The target is a DUF982 domain-containing protein from Mesorhizobium, possibly a single domain of it: MTDRKSFDSPVKLQVGGDKTLRTVKSVEGACEVLIDWPHARRGPFYQSAREVVEAAIAGTATPQQAREAFAALAAHAGVIVDE

The starting binder is a nanobody (VHH) of 126 residues: QVQLVESGGGLVQAGGSLRLSCAASGNIASFYFMGWYRQTPGSQRELVATILRLAGSLAGNTNYVDSVKGRFTISGDNAKNTVYLQMSSLKPEDTAVYYCNLFQWDSSRGRYANYWGQGTQVTVSS

The two are predicted to dock like this:
Amino acid sequence: MTDRKSFDSPVKLQVGGDKTLRTVKSVEGACEVLIDWPHARRGPFYQSAREVVEAAIAGTATPQQAREAFAALAAHAGVIVDE
Amino acid sequence: QVQLVESGGGLVQAGGSLRLSCAASGNIASFYFMGWYRQTPGSQRELVATILRLAGSLAGNTNYVDSVKGRFTISGDNAKNTVYLQMSSLKPEDTAVYYCNLFQWDSSRGRYANYWGQGTQVTVSS
Repeated sequence: MTDRKSFDSPVKLQVGGDKTLRTVKSVEGACEVLIDWPHARRGPFYQSAREVVEAAIAGTATPQQAREAFAALAAHAGVIVDE
Repeated sequence: QVQLVESGGGLVQAGGSLRLSCAASGNIASFYFMGWYRQTPGSQRELVATILRLAGSLAGNTNYVDSVKGRFTISGDNAKNTVYLQMSSLKPEDTAVYYCNLFQWDSSRGRYANYWGQGTQVTVSS
């Protein structure tokens, strides 16, 4: 049951000022990254990704949809790491 | 191989309205963002509004920068892969070149890609 919120492939990104590598494997992991997202960088793209991740937590979007929105945010922000 | 065709720019008096359109064609994924950016001379292109397009649903998630909230509305026509920006209560500060943007996974290159239209001038006279 809890595995239903797992991503089918991880999203790797660099977070924080020291550029720590983070490997995100689930909707909950994505939510944790979004909670710490820099406030100065919370524009419309961030807001869209957050809404899809929240919908996935609520069961009204799929974990794959949340993965895609989260990965797109990371890529748009220039922090995504290729596999 | 994504093409974006913009229309709807022009000259309008302050307080007036314009509606921009952007039709997307080509190899378009089932999950993508479309949006509008604007740029004035000497400044960087700034994001104005985004809409998220999901397969099987047109009720796209929409978001705006604070300076246009309540005045601009982004919407989409899923059947046409087209987005619109309805601009109301226009101010001279809204004068800019407006660019349509599409952002999606490019499976042929294994990376995310931005696609841009050529831009349309919006001029708001006082």

Residues are numbered sequentially along each chain, with no antibody numbering scheme. The site on the target is mostly helical. One stretch presents P44 and F45 beside the polar Q47, S48 and E51, followed by V52. Another runs from Q65 to H76 and includes A69, A71, A72 and A75, whose small side chains leave room for larger groups to lie against the helix. Loop residues I80, D82 and E83 complete the site. All structures here are computed, and every verdict comes from a predicted interface score, with no affinity measured.

In the starting complex, the nanobody's CDR1 places F31 against target E68 and A69, and F33 against F45, S48 and A72, while CDR3 contributes F103 and Y112. From the framework, L47, N63 and V65 gather around target P44, N61 and N63 hydrogen-bond to S48 and E51, and Y37 hydrogen-bonds to H76. Each candidate carries substitutions in the nanobody and is compared with the template, meaning the best design so far.

The first candidate, T50S in CDR2, is far inferior by the score. Threonine only grazes target P44, F45 and S48, yet with serine no binding arrangement is predicted reliably. Serine keeps the hydroxyl and gives up a methyl group, which suggests that nonpolar bulk matters beside the target's proline and phenylalanine.

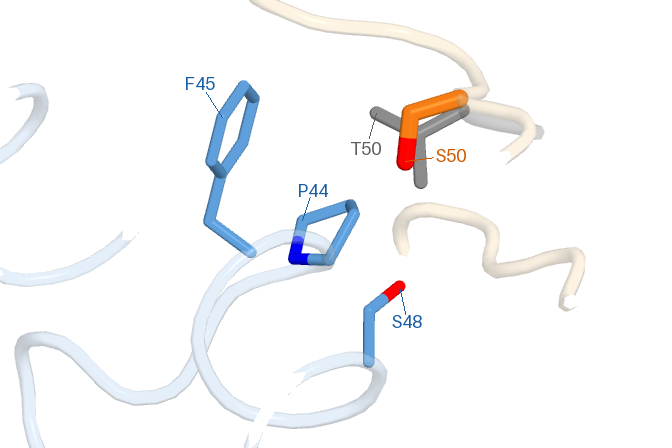
T50S near target P44, F45 and S48, with the old side chain in gray, the new one in orange and target residues in blue. Only one of the repeated predictions is pictured each time, with dashes for its possible hydrogen bonds; the text follows the consensus of the predictions, so the two can differ.

Y112V, in CDR3, is expected to hurt greatly. The tyrosine lies across target A71, A72 and A75, and with valine the complex can no longer be modelled with confidence. A short, branched side chain probably cannot cover this flat alanine surface as a ring does.

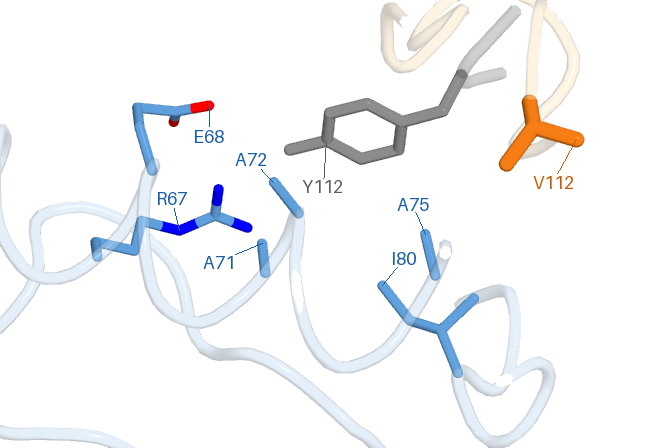
Y112V with target R67, E68, A71, A72, A75 and I80.

The pair F31Y/Y112A is also far inferior by the score. It adds a hydroxyl to the CDR1 ring that meets target E68 and A69, removes the ring over the alanines, and leaves the nanobody's placement uncertain. Given the valine result, the loss of Y112 could suffice, so F31Y cannot be judged separately.

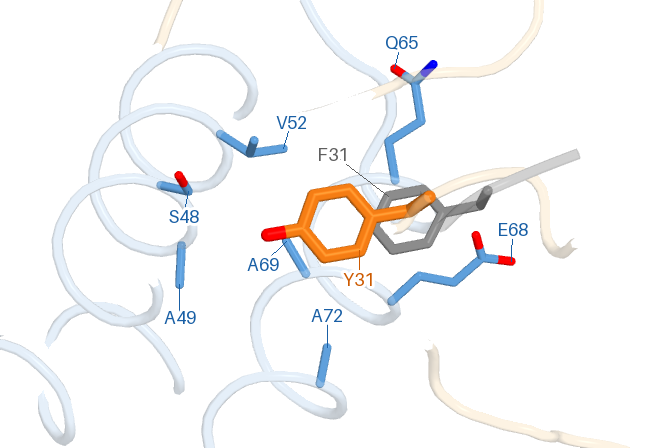
F31Y with target S48, A49, V52, Q65, E68, A69 and A72.

W105Y/G110R, both in CDR3, is expected to help, and this candidate becomes the template. Neither tryptophan nor tyrosine at 105 makes lasting contact with the target. At 110, where glycine made none, arginine just reaches target E83. Attraction between opposite charges is a plausible contribution, but the contact is slight and the gain belongs to the two substitutions together.

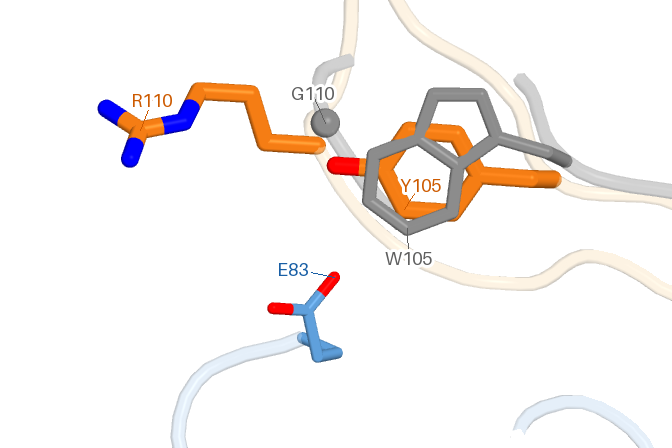
G110R and W105Y with target E83.

With R111K, the score is essentially unchanged, and R111 is retained. Neither side chain at this CDR3 position engages the target consistently, and the exchange preserves the positive charge.

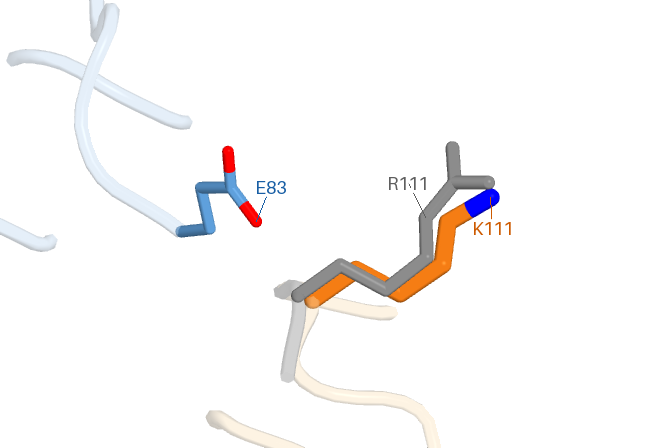
R111K with target E83.

F31L/F103P is expected to hurt severely. In the template, the nanobody's F31 rests on target E68 and A69, while F103 bridges F45, A72, A75 and H76. Without the two rings, no dependable complex emerges. Proline also removes a backbone NH and may distort CDR3, although the effects of the two substitutions cannot be separated.

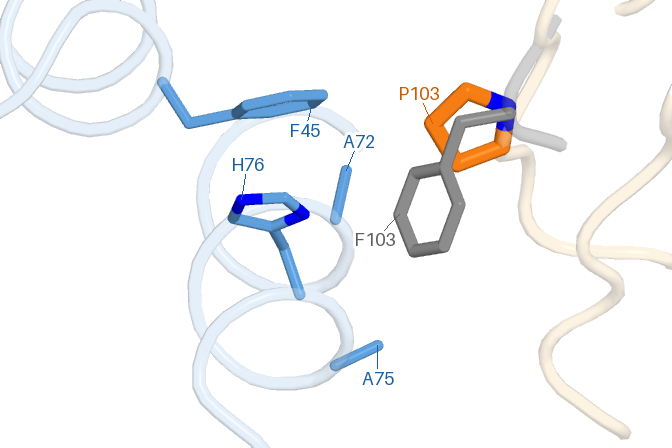
F103P with target F45, A72, A75 and H76.

F103S on its own is far inferior to the template by the score. The phenylalanine's contacts with target F45, A72, A75 and H76 give way to a prediction too uncertain to interpret. This isolates position 103 as important, presumably because a small polar side chain cannot fill the largely nonpolar space between the two helical stretches.

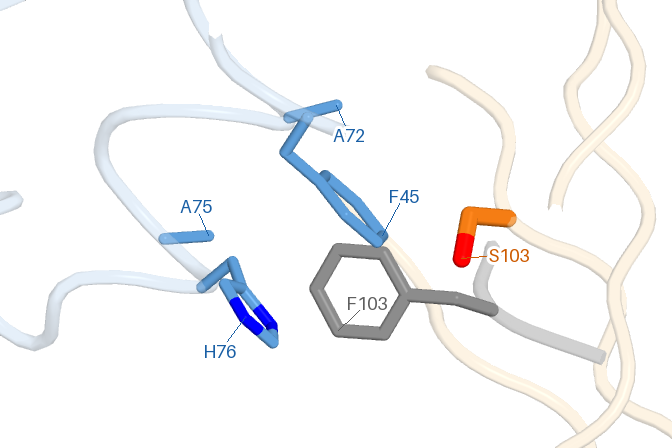
F103S with target F45, A72, A75 and H76.

By the score, T50I is far superior, and it is carried forward. In the current template, T50 hydrogen-bonds to target S48, whereas isoleucine settles against P44 and F45. The hydrogen bond from nanobody Y37 to target H76 also disappears, so the gain comes despite the loss of two polar interactions. Serine, threonine and isoleucine now form a consistent series, from which one can infer that this position rewards hydrophobic bulk more than a hydroxyl.

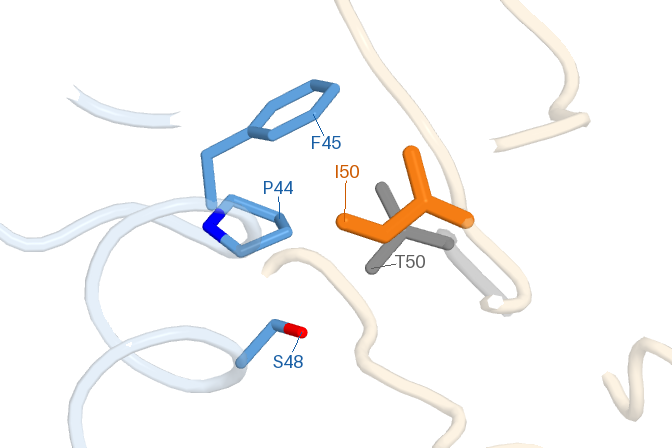
T50I with target P44, F45 and S48.

The next candidate, F103I/Y112F, is expected to hurt considerably. Phenylalanine at 112 keeps the tyrosine's contacts, which in this template include target I80 as well as A71, A72 and A75. Isoleucine at 103 retains only F45, letting go of A72, A75 and H76, and nanobody N61 no longer lies against target S48. The contacts point to position 103, where hydrophobicity without a ring's reach may be insufficient, though a role for the Y112 hydroxyl is not excluded.

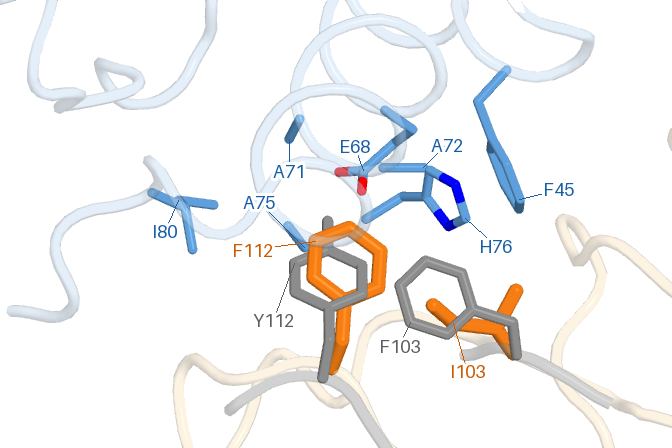
Y112F and F103I with target F45, E68, A71, A72, A75, H76 and I80.

For F33L/F103D, the score is again far inferior. Both original rings touch target F45 and A72, and their replacement leaves no credible model of the complex. Aspartate would bring a charge into a mostly nonpolar region, which is a likely cause. The result says little about leucine at 33.

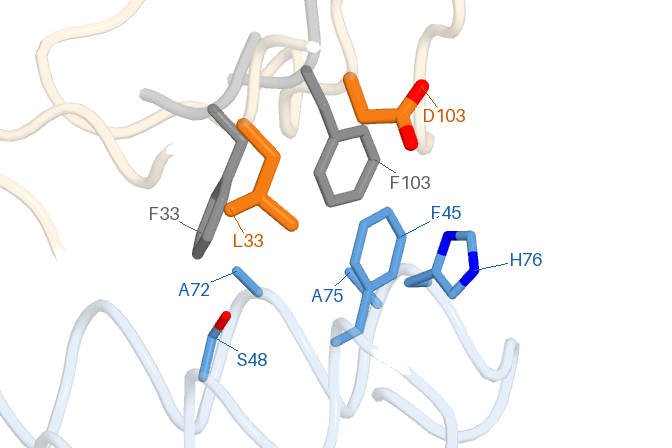
F103D and F33L with target F45, S48, A72, A75 and H76.

L52F, in CDR2, is expected neither to help nor to hurt, and the leucine stays. Leucine only brushes target V52, while phenylalanine lies against V52, E68 and A69. Meanwhile, nanobody F31 loses target A69 and picks up Q64 and Q65. The new ring may partly be taking over surface that its neighbor already covered, which would explain why broader contact brings no advantage.

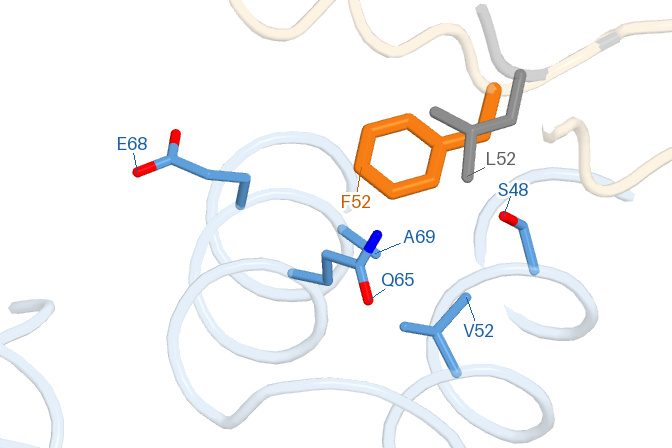
L52F with target S48, V52, Q65, E68 and A69.

The single substitution F103N is far inferior by the score. Of the phenylalanine's partners, target F45, A72, A75 and H76, asparagine keeps only a marginal touch on A72. The interface shifts elsewhere: nanobody F33 gains target A69, S57 hydrogen-bonds to the backbone of T60, and L58 meets V52, while F31 loses A69 and N61 loses its close fit against S48. These peripheral gains evidently do not replace the central ring.

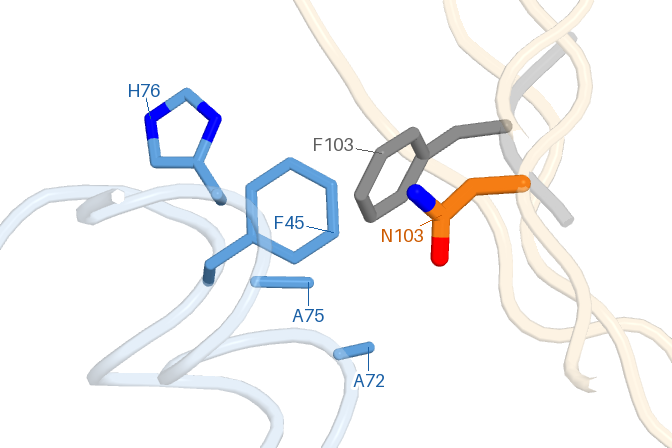
F103N with target F45, A72, A75 and H76.

F33I, in CDR1, is superior by the score and gives the new template. Phenylalanine touches target F45, S48 and A72, but isoleucine touches only F45. Around it, nanobody L52 gains contact with target S48 and N63 forms a hydrogen bond to the same serine, while F31 loses A69. The smaller side chain may let its neighbors seat more closely while preserving hydrophobic contact with F45, although the contacts alone do not establish this.

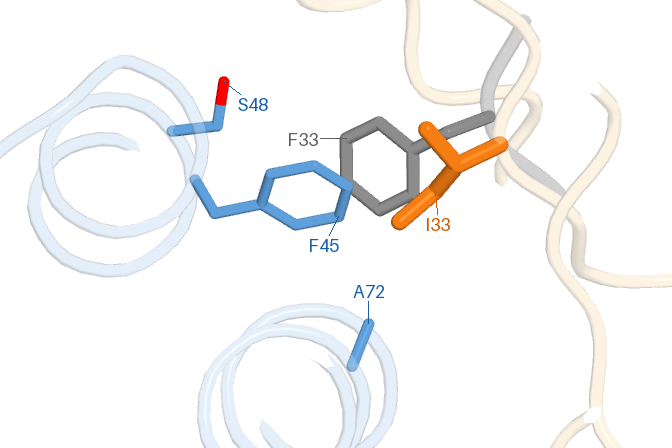
F33I with target F45, S48 and A72.

Replacing both new isoleucines, in I33T/I50T, is expected to hurt. The partners stay the same, with position 33 against target F45 and position 50 against P44 and F45, so the pattern of contacts does not explain the decline. Threonine has a hydroxyl where isoleucine has an ethyl group and probably covers this nonpolar patch less well. That fits the earlier results at 50, but leaves the share of position 33 unknown.

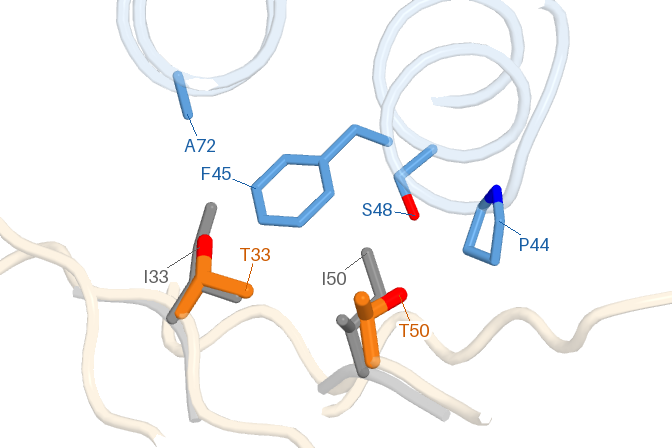
I50T and I33T with target P44, F45, S48 and A72.

R110K/Y112I proves far inferior by the score. Arginine rests against target E83, whereas lysine only skims D82 and E83. Tyrosine spans target A71, A75 and I80, whereas isoleucine reaches only A75. Nanobody N61 also loses target V52, and new contacts from S57 to the T60 backbone, L58 to V52 and Y105 to I80 do not compensate. The missing ring is the likelier cause in view of Y112V, though lysine may contribute.

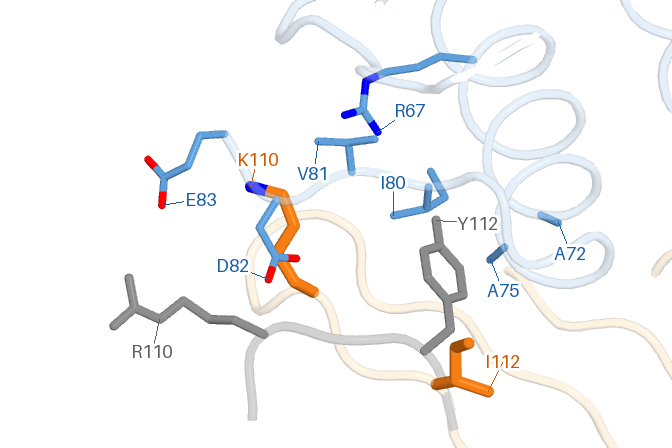
Y112I and R110K with target R67, A72, A75, I80, V81, D82 and E83.

The CDR2 pair L52V/G56P is about level with the template and is not adopted. Leucine's contacts with target S48 and A69 shrink to a light touch on S48, while proline approaches Q65 where glycine had no stable partner. Nanobody R110 also loses its contact with target E83. Either these peripheral contacts matter little or the changes offset each other.

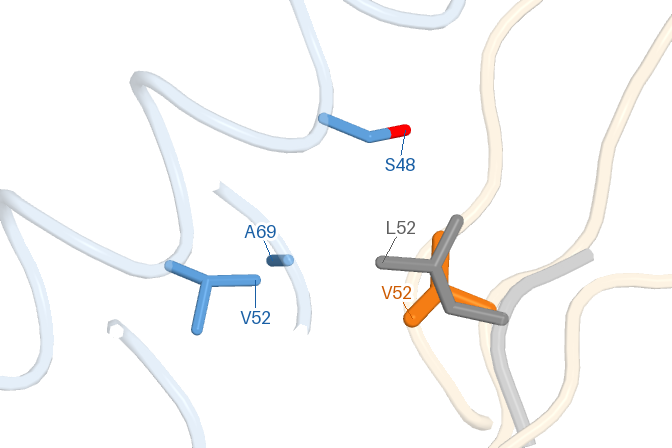
L52V with target S48, V52 and A69.

L58G makes no appreciable difference to the score, and the template stands. This CDR2 position has no persistent contact with the target as either leucine or glycine, so removing the side chain appears to cost the interface nothing.

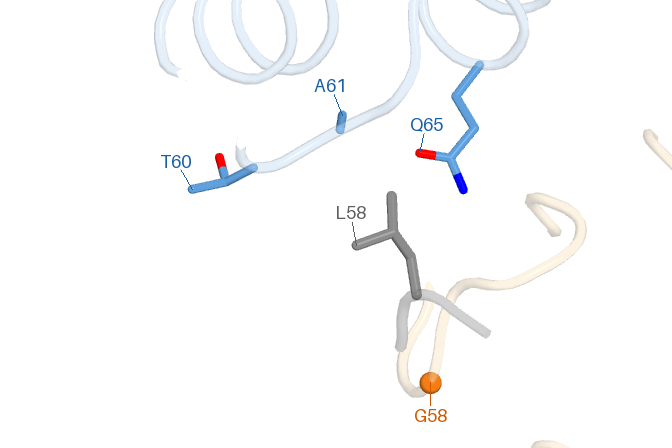
L58G with target T60, A61 and Q65.

The score is similarly indifferent to F31T, which is not retained. Threonine touches target E68 just as phenylalanine does, although nanobody L52 loses target S48 and N61 loses V52. In this template, position 31 does not seem to need an aromatic ring.

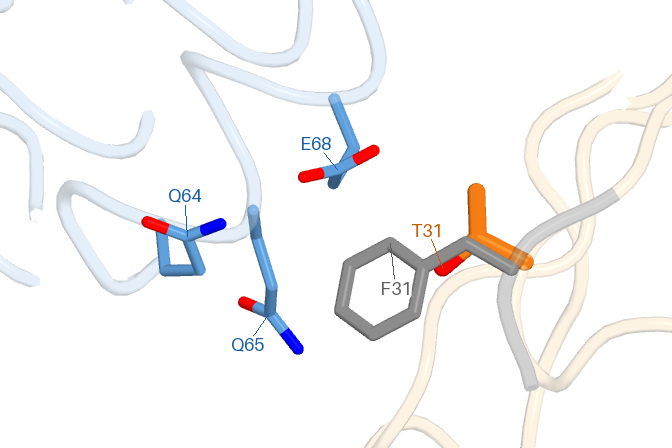
F31T with target Q64, Q65 and E68.

L58F leaves the score about where it was. Phenylalanine, like leucine, finds no regular partner on the target, while nanobody F31 gains target A72 and N61 loses V52. With the glycine result, this suggests that side-chain size at 58 matters little.

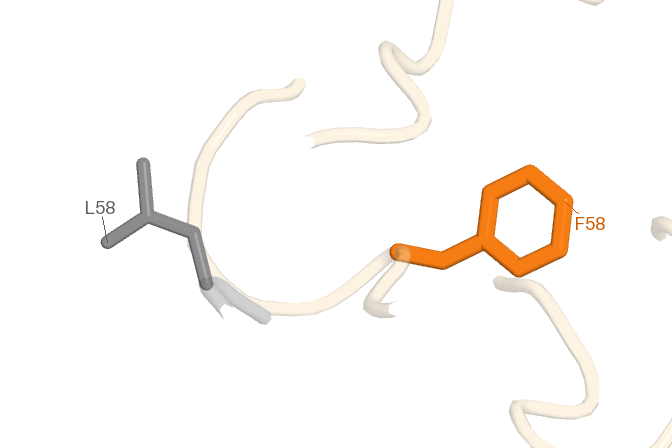
L58F, with the old binder laid onto the new pose and no target residue close enough to be drawn.

The best design overall is therefore the template carrying F33I/T50I/W105Y/G110R. It is far superior to the starting nanobody by the score, and its interface is predicted with confidence. Its sequence is: QVQLVESGGGLVQAGGSLRLSCAASGNIASFYIMGWYRQTPGSQRELVAIILRLAGSLAGNTNYVDSVKGRFTISGDNAKNTVYLQMSSLKPEDTAVYYCNLFQYDSSRRRYANYWGQGTQVTVSS

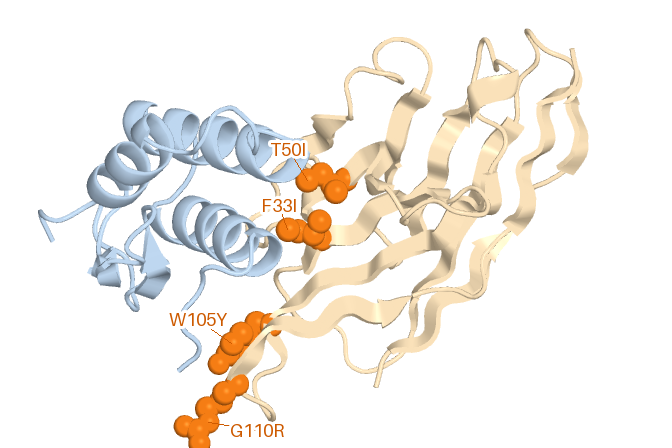
The final complex, with the target in pale blue, the binder in pale orange and the side chains that differ from the start as orange spheres.

Against this target, the predictions favor a hydrophobic center with two aromatic anchors. Nanobody F103 bridges target F45, A72, A75 and H76, and Y112 covers A71, A75 and I80. Every candidate that removes either ring is expected to hurt greatly, and single substitutions confirm the pattern at both positions. Around target P44 and F45, the preference is for branched aliphatic side chains, with isoleucine favored over threonine or serine at nanobody position 50 and over phenylalanine at 33.

Beside this center, the favored design keeps framework L47 and V65 against target P44, and N61 and N63 hydrogen-bonded to S48 and E51, although none of these is tested by substitution. Arginine at 110, near target E83, is favored only as a pair with Y105. Positions 31, 52, 56, 58 and 111 tolerate some change without predicted benefit. The predictions argue against shrinking the side chains at 103 and 112, placing small polar residues against target P44 and F45, and giving up central contacts for new ones at the rim.